# Mutations in a minibinder designed against a bacterial arsenate reductase-related protein

The target was a bacterial protein classed under arsenate reductase and related proteins, glutaredoxin family.

Target sequence: MLRSLLMTRVSQVCHCAFCIDANALRLAQRSGGMAKVEAVATWRDSTLFSDQERAALAYAEAVSATPPVVDDALKAALRHHFSEQAITEMTSLLAFQNLSARFNAALDIPSQGLCVMPGEKHDA

Starting binder sequence: MSPAFMENLSDDDADRVREALARLVGEFFADVRDAAERGDFDGVKQAGIDAQREFLDIDDLIDELEQ

Co-folded model of the target and the binder:
Amino acid sequence: MLRSLLMTRVSQVCHCAFCIDANALRLAQRSGGMAKVEAVATWRDSTLFSDQERAALAYAEAVSATPPVVDDALKAALRHHFSEQAITEMTSLLAFQNLSARFNAALDIPSQGLCVMPGEKHDA
Amino acid sequence: MSPAFMENLSDDDADRVREALARLVGEFFADVRDAAERGDFDGVKQAGIDAQREFLDIDDLIDELEQ
Repeated sequence: MLRSLLMTRVSQVCHCAFCIDANALRLAQRSGGMAKVEAVATWRDSTLFSDQERAALAYAEAVSATPPVVDDALKAALRHHFSEQAITEMTSLLAFQNLSARFNAALDIPSQGLCVMPGEKHDA
Repeated sequence: MSPAFMENLSDDDADRVREALARLVGEFFADVRDAAERGDFDGVKQAGIDAQREFLDIDDLIDELEQ
């Protein structure tokens, strides 16, 4: 779930409609609904995210900014919640999602409607 | 290669993930180049789509292997 949360947030920061759609679908599946999907862009204003998730979301935003800024307070928050190996793994995920999202956004690749927003699913 | 996604995986499982990631990166750049040489802009976009989908499939693999 955490990986899907971070990849969705990076996709949003990069404005990649395709990547948002694909990652939000995974986040909805792994979190059991749309609540976290709808809240992730404004996670600071939400009570749905743990302190661990909040530290990771702040990191995802900081790494994705131009320029990227990871201050000492954020580093300390990360080390409180994650091992050095987990932080390295997280950084690699964030870096690749930035690559994909920026490539796809620059080429205007559209959303494909994979993550159904407020519309109701039909009975099958 | 760093086992960044693989903190809780066996060495064999980490190797599977590493090989999949290497293939993803190689295929992405090869597909982009091949499509661009043909003047196939839709193919370039498809390479971007395929890379994102494969990355998610690898993340599903990691999730499965961690269980």

All structures, and all gains, losses and ties in binding, were computed rather than measured.

## 1. Binder positions 4, 5 and 59

In the binder's N-terminal loop, Ala4Leu replaced a residue with no steady contact, and Phe5Met a ring lying against target Glu89 and Leu93. Asp59Ala, in helix 2, removed salt bridges to target Arg3 and Arg30. Checked in silico, the mutant looked like a downgrade from the starting design and was dropped. Leu4 gained packing, but Met5 lost target Leu93 and Ala59 touched only target Met7. The lost charge pairing may have outweighed the gain.

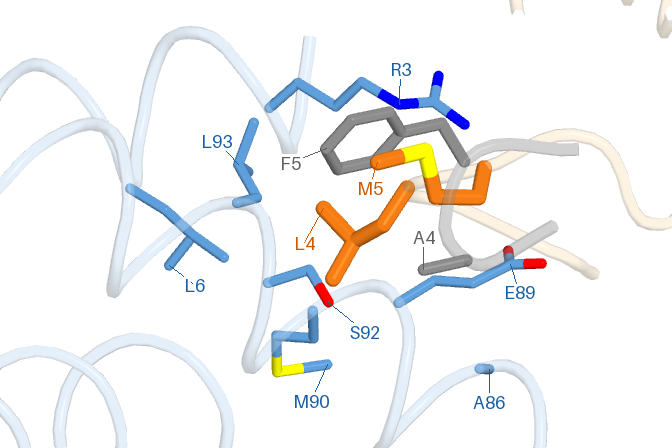
Phe5Met and Ala4Leu near target Arg3, Glu89 and Leu93, with old side chains gray, new ones orange and target residues blue. Dashes in these pictures mark polar contacts in a single prediction; the text goes by what most predictions agree on, which may be fewer bonds.

## 2. Binder positions 7, 28, 53 and 62

Glu7Asp shortened a loop residue hydrogen-bonded to target Ser83, and Phe28Leu replaced a helix 1 ring resting on target Leu99 and Phe103. In helix 2, Arg53Lys changed a residue grazing target Phe18 and Gln112, and Ile62Val one touching target Arg3. The predicted effect on binding was detrimental. Lys53 and Val62 stayed in contact, but Asp7 disengaged and Leu28 only brushed target Leu99, suggesting insufficient reach.

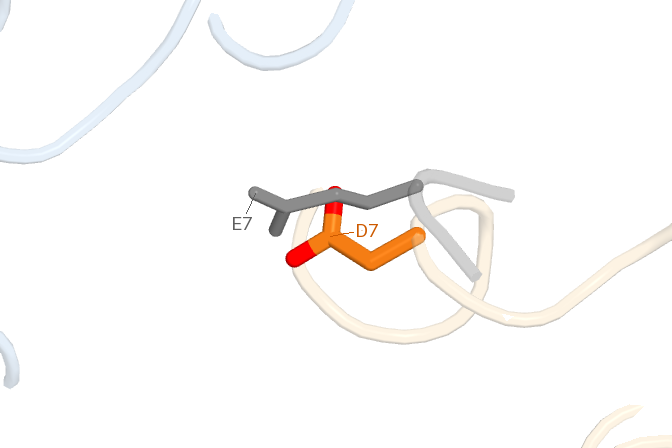
Glu7Asp, with the old binder laid onto the new pose and no target residue close enough to draw.

## 3. Binder positions 5, 7, 28 and 55

Phe5Tyr, Glu7Arg and Phe28Leu were combined with Phe55Ile, which replaced a helix 2 ring nestled among target Met7, Leu93, Phe96 and Gln97. In this model, the mutant appeared far worse at binding the target. No reliable complex emerged, so contacts could not explain the loss, though the two aliphatic replacements offered less nonpolar surface.

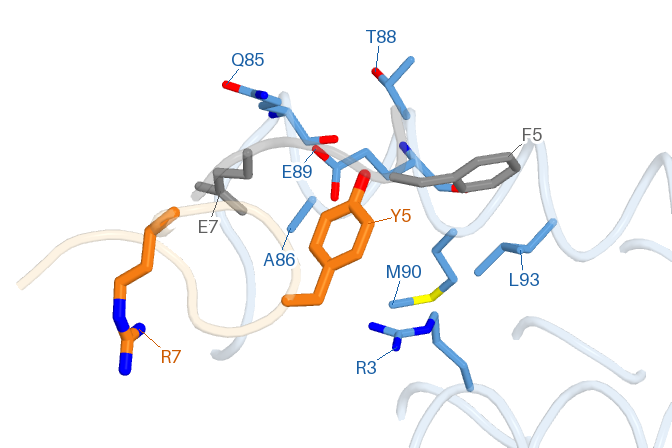
Phe5Tyr and Glu7Arg near target Gln85, Glu89 and Leu93, with the mutant laid onto the earlier pose.

## 4. Binder positions 48, 53 and 55

Gly48Phe added bulk where the helix 2 backbone hydrogen-bonded to target Asn104. Arg53Phe and Phe55Trp accompanied it, near target Phe18 and Phe96 respectively. Once these were in the sequence, predicted affinity was much lower. Phe48 lay against target Leu99 and Phe103, while binder Phe28 and Val32 lost target Phe103 and binder Leu24 lost target Phe96. The added bulk may have displaced helix 1, although Phe53 gained packing.

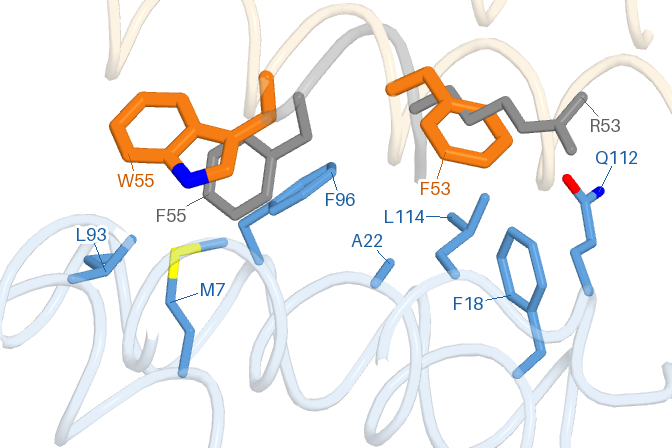
Phe55Trp and Arg53Phe among target Phe18, Leu93, Phe96 and Leu114.

## 5. Binder positions 1, 52 and 59

Met1Val changed the unengaged N-terminus, and Asp59Ser removed the acid paired with target Arg3 and Arg30. Gln52Leu replaced a helix 2 amide that touched target Phe18 and Cys19 and hydrogen-bonded to target Gln97 and Ser100. Computed affinity following these mutations turned out lower. Leu52 preserved the packing without the hydrogen bonds, and Ser59 made only faint contact. Either polar loss could have been responsible.

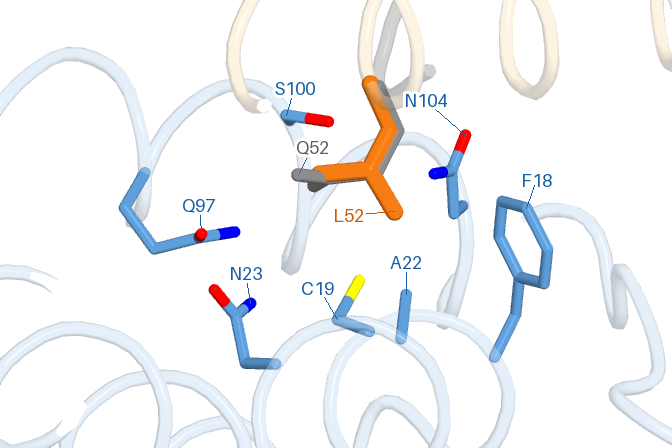
Gln52Leu beside target Phe18, Cys19, Gln97 and Ser100.

## 6. Binder positions 5, 28 and 66

Phe5Asn and Phe28Ile removed rings facing target Leu93 and Phe103 respectively, and Glu66Tyr removed a helix 2 salt bridge to target Arg3. The computational check indicated a major downgrade. The binder could not be placed with confidence, leaving the cause unresolved.

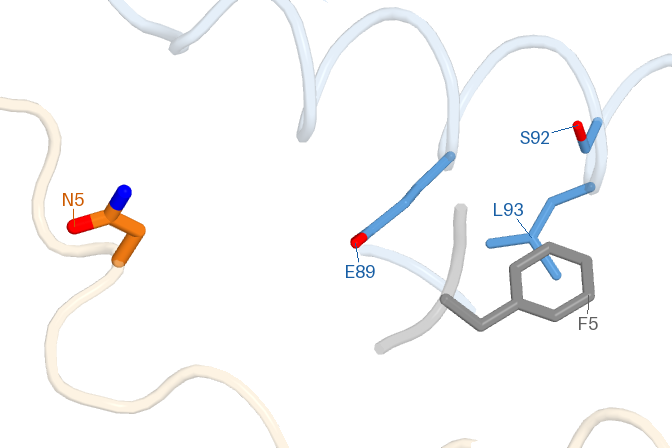
Phe5Asn near target Glu89 and Leu93, with the mutant laid onto the earlier pose.

## 7. Binder positions 32, 41, 63 and 66

Val32Phe in helix 1 and Phe41Tyr in helix 2 enlarged residues touching target Phe103 and Leu107 respectively. Asp63Lys and Glu66Asp altered acids paired with target Arg3. The modelled effect on binding was severely detrimental, with no dependable pose. Repulsion between Lys63 and target Arg3 and Arg30 was one plausible contributor.

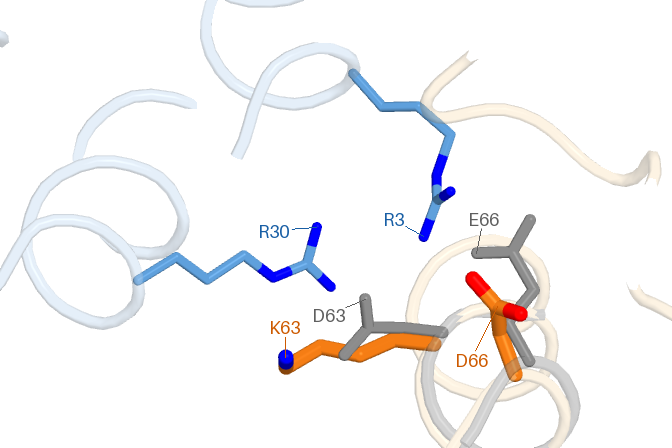
Asp63Lys and Glu66Asp near target Arg3 and Arg30.

## 8. Binder positions 7, 16 and 52

Glu7Asp shortened the partner of target Ser83, Arg16Glu reversed a helix 1 charge outside the interface, and Gln52Pro replaced the amide bonded to target Gln97 and Ser100. In this model, the mutant appeared worse at binding. Asp7 held its hydrogen bond this time, but Pro52 touched only target Phe18, and binder Phe55, Asp59 and Asp60 lost some packing. Proline may have distorted the helix as well as removing hydrogen bonds.

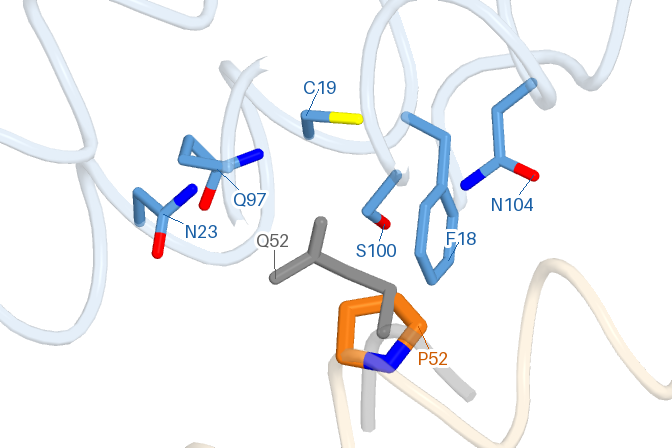
Gln52Pro beside target Phe18, Gln97 and Ser100.

## 9. Binder positions 4, 45, 56 and 57

Ala4Gly changed an unengaged loop residue. In helix 2, Lys45Glu changed a residue touching target Ile109, Leu56Glu one against target Ala22 and Arg26, and Asp57Glu one salt-bridged to that arginine. With these in place, predicted affinity was essentially unchanged, and the starting design remained the best design so far. Glu45 and Glu56 stayed in contact, while Glu57 disengaged. A new salt bridge from binder Arg18 to target Glu89 may have offset the losses.

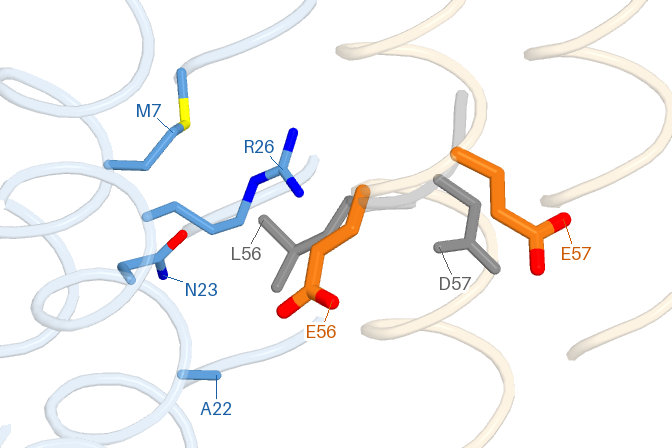
Leu56Glu and Asp57Glu near target Ala22 and Arg26.

## 10. Binder positions 3, 7, 49 and 53

Pro3Ser changed a free loop residue, and Glu7Asp the partner of target Ser83. In helix 2, Ile49Arg replaced a residue against target Phe18 and Ile109, and Arg53Tyr its weakly engaged neighbor. Computed affinity turned out about the same, and the mutant was not kept. Arg49 preserved the packing, and Tyr53 met target Phe18 and hydrogen-bonded to target Gln112. Asp7 sat near target Glu89, where repulsion possibly cancelled any benefit.

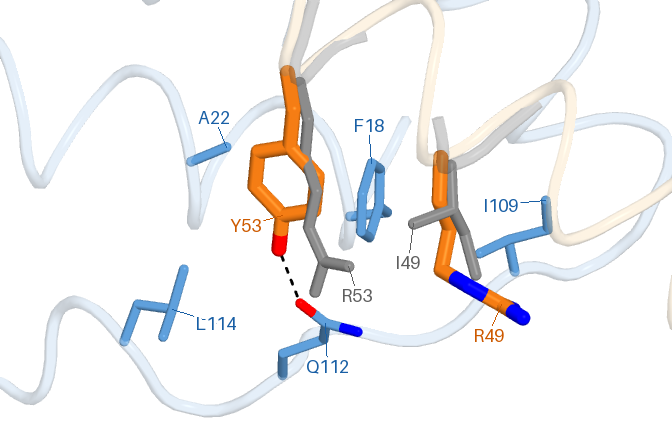
Ile49Arg and Arg53Tyr near target Phe18, Ile109 and Gln112.

## 11. Binder positions 45, 53 and 63

Lys45Arg changed the residue touching target Ile109, Arg53Phe the one grazing target Phe18, and Asp63Glu a partner of target Arg3. Checked in silico, the mutant looked like an upgrade and became the best design so far. Arg45 also reached target Leu107, Phe53 packed against target Phe18 and Leu114, and Glu63 kept the salt bridge. Added nonpolar contact was a likely reason, though no mutation was tested alone.

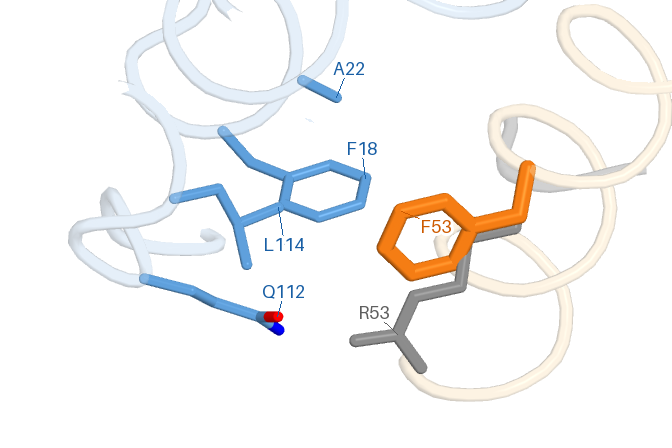
Arg53Phe beside target Phe18, Gln112 and Leu114.

## 12. Binder positions 7, 24, 63 and 66

In this new background, Glu7Arg reversed a charge beside target Ser83, and Leu24Arg charged a helix 1 residue lying on target Phe96. Glu63Phe and Glu66Leu removed salt bridges to target Arg3. The predicted effect on binding was strongly detrimental. No trustworthy pose was found, but the mutations plausibly mismatched both a nonpolar surface and a basic one.

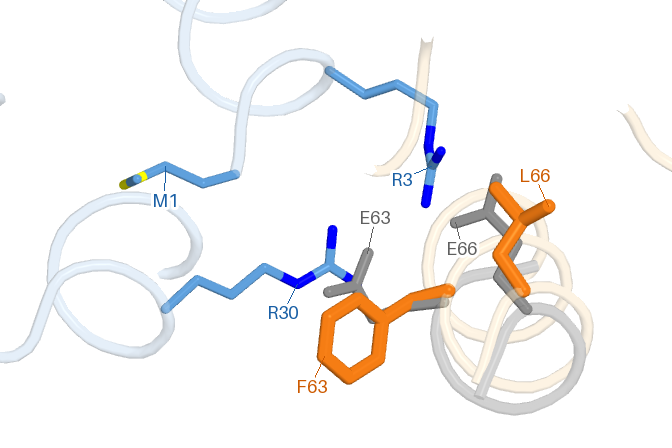
Glu63Phe and Glu66Leu near target Arg3 and Arg30.

## 13. Binder positions 6, 49, 52 and 63

Met6Phe changed a loop residue against target Glu89, and Ile49Arg one against target Phe18 and Ile109. Gln52Asn and Glu63Asp shortened side chains bonded to target Gln97 and Ser100, and to target Arg3, respectively. In this model, binding appeared much worse, and the pose was uncertain. Arg49 and Asp63 had each been accommodated before, casting suspicion on Phe6, Asn52 or the combination.

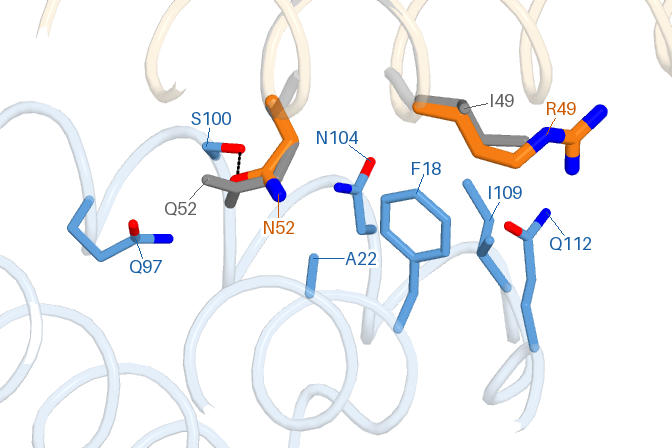
Gln52Asn and Ile49Arg near target Phe18, Gln97, Ser100 and Ile109.

## 14. Binder positions 45, 48, 62 and 63

Arg45Gln changed a contact with target Leu107 and Ile109, and Gly48Arg added a long side chain beside target Asn104. Ile62Tyr and Glu63Ala replaced residues engaging target Arg3. Once these were introduced, expected affinity fell sharply, and no credible complex was obtained. Crowding at position 48 would fit mutant 4, but the lost acid could also have mattered.

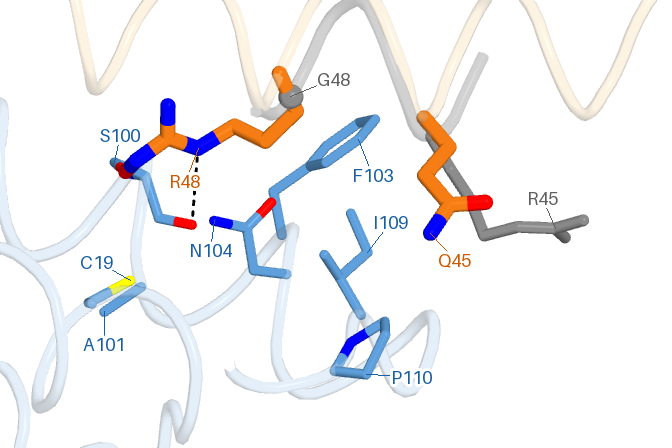
Gly48Arg and Arg45Gln near target Phe103, Asn104 and Ile109.

## 15. Binder positions 7, 24, 45 and 57

Glu7Leu removed side-chain hydrogen bonding near target Ser83 and Ala86, and Leu24Phe enlarged the residue on target Phe96. Arg45Gln changed the contact with target Leu107 and Ile109, and Asp57Tyr an acid now only skimming target Arg26. Predicted affinity turned out far lower. Without a well-defined pose, the cause remained unclear.

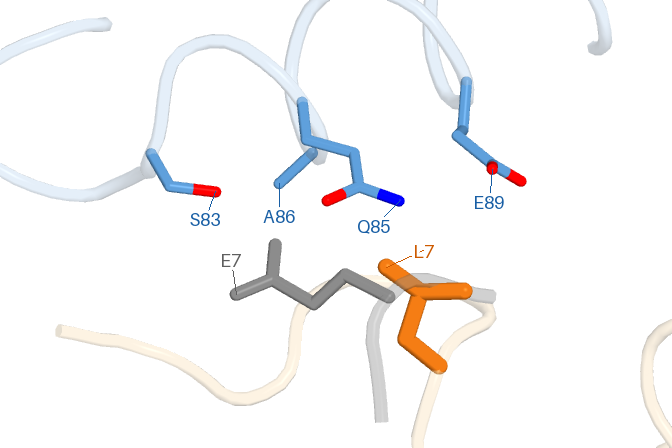
Glu7Leu near target Ser83, Gln85, Ala86 and Glu89.

## 16. Binder positions 53, 55 and 63

Phe53Ser removed the ring on target Phe18 and Leu114, Phe55His altered the one around target Leu93 and Phe96, and Glu63Asp shortened a partner of target Arg3. In silico, this looked like a large downgrade. Ser53 scarcely reached target Phe18, His55 retained only target Phe96, and Asp63 lost the salt bridge. Smaller, more polar residues probably covered the nonpolar surfaces poorly.

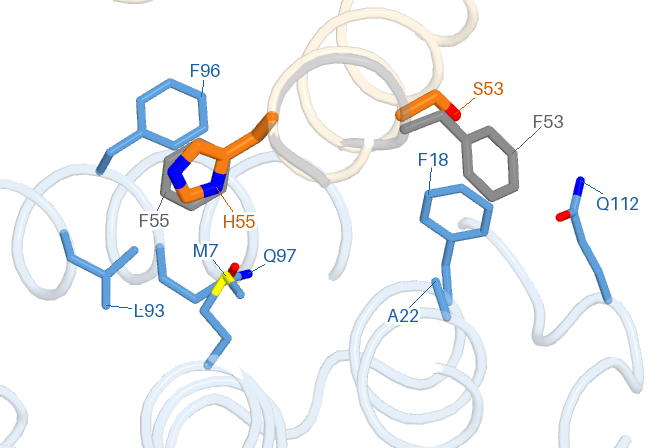
Phe55His and Phe53Ser among target Met7, Phe18, Leu93 and Phe96.

## 17. Binder positions 3, 5 and 28

Pro3Tyr changed a residue brushing target Leu2 and Phe82. Phe5Arg replaced a ring now surrounded by target Arg3, Ala86, Glu89, Met90 and Leu93, and Phe28Met the one on target Leu99 and Phe103. The computed effect on binding was highly detrimental. Met28 kept those contacts and added target Phe96, but Tyr3 and Arg5 had no steady partners. Loss of the loop's nonpolar anchor was the likelier cause.

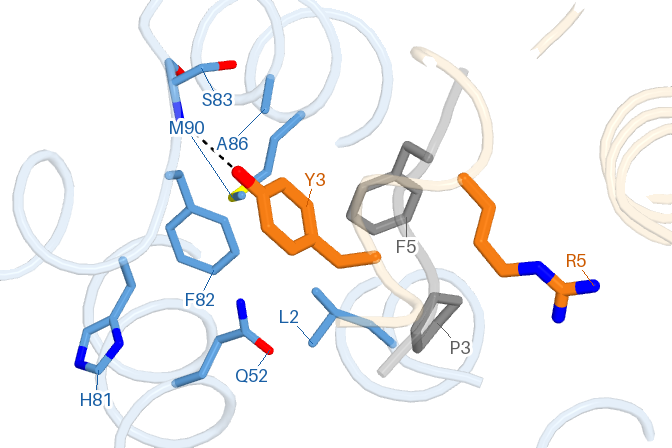
Phe5Arg and Pro3Tyr near target Leu2, Phe82 and Met90, with the old binder laid onto the new pose.

## 18. Binder positions 21, 45, 57 and 63

Leu21Arg changed an unengaged helix 1 residue, and Asp57Glu one skimming target Arg26. Arg45Lys and Glu63Asp restored the starting residues facing target Ile109 and Arg3 respectively. In this model, the mutant appeared far better at binding the target and was kept. Asp63 paired with target Arg3 and Arg30, Lys45 held target Leu107 and Ile109, and Glu57 was free. Arg21 only grazed target Glu89 and Leu93, but binder Arg18 paired with that glutamate, and binder Ala4 and Phe5 reached target Leu2 and Phe82 respectively. Better charge matching may have helped, though the Arg18 bridge had also appeared in the neutral mutant 9, and contacts did not fully explain the gain.

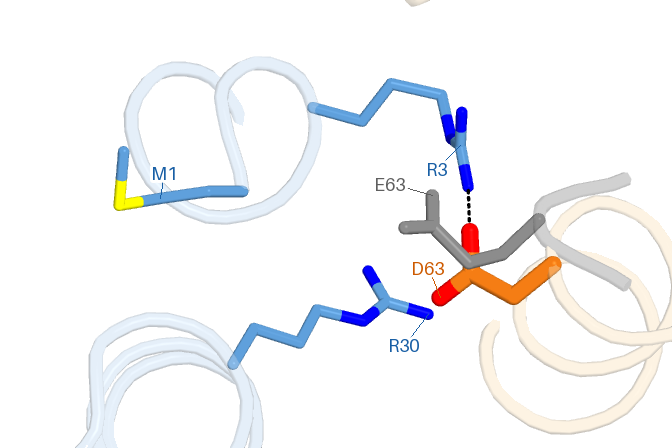
Glu63Asp near target Arg3 and Arg30.

## Final design and target preferences

Mutant 18 was the best overall, with a confidently modelled interface and far stronger predicted binding than the starting design. Its net mutations were Leu21Arg, Arg53Phe and Asp57Glu.

Final binder sequence: MSPAFMENLSDDDADRVREARARLVGEFFADVRDAAERGDFDGVKQAGIDAQFEFLEIDDLIDELEQ

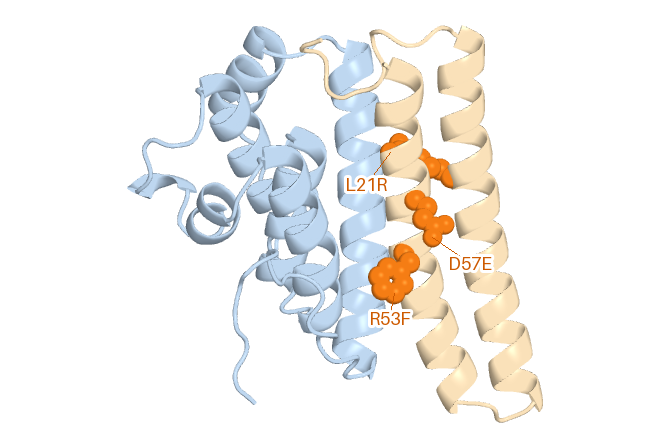
The final complex, with the target pale blue, the binder pale orange and side chains differing from the start as orange spheres.

Because mutations came in groups, individual preferences remained inferences. The predictions favored phenylalanine at binder position 5 against target Ala86 and Met90, at 53 against target Phe18 and Leu114, and at 55 against target Met7, Leu93 and Phe96. Binder Leu24, Phe28 and Val32 supplied nonpolar cover for target Phe96, Leu99 and Phe103.

They also favored glycine at binder position 48 beside target Asn104, glutamine at 52 for target Gln97 and Ser100, and acids at 59, 60 and 63 for the patch of target Arg3, Arg26 and Arg30. Positions 45, 49 and 57 appeared more tolerant. The changes to avoid, by these predictions, were bulk at 48, loss of the glutamine at 52, small or polar replacements for the anchoring rings, and neutral or positive residues at 59 and 63.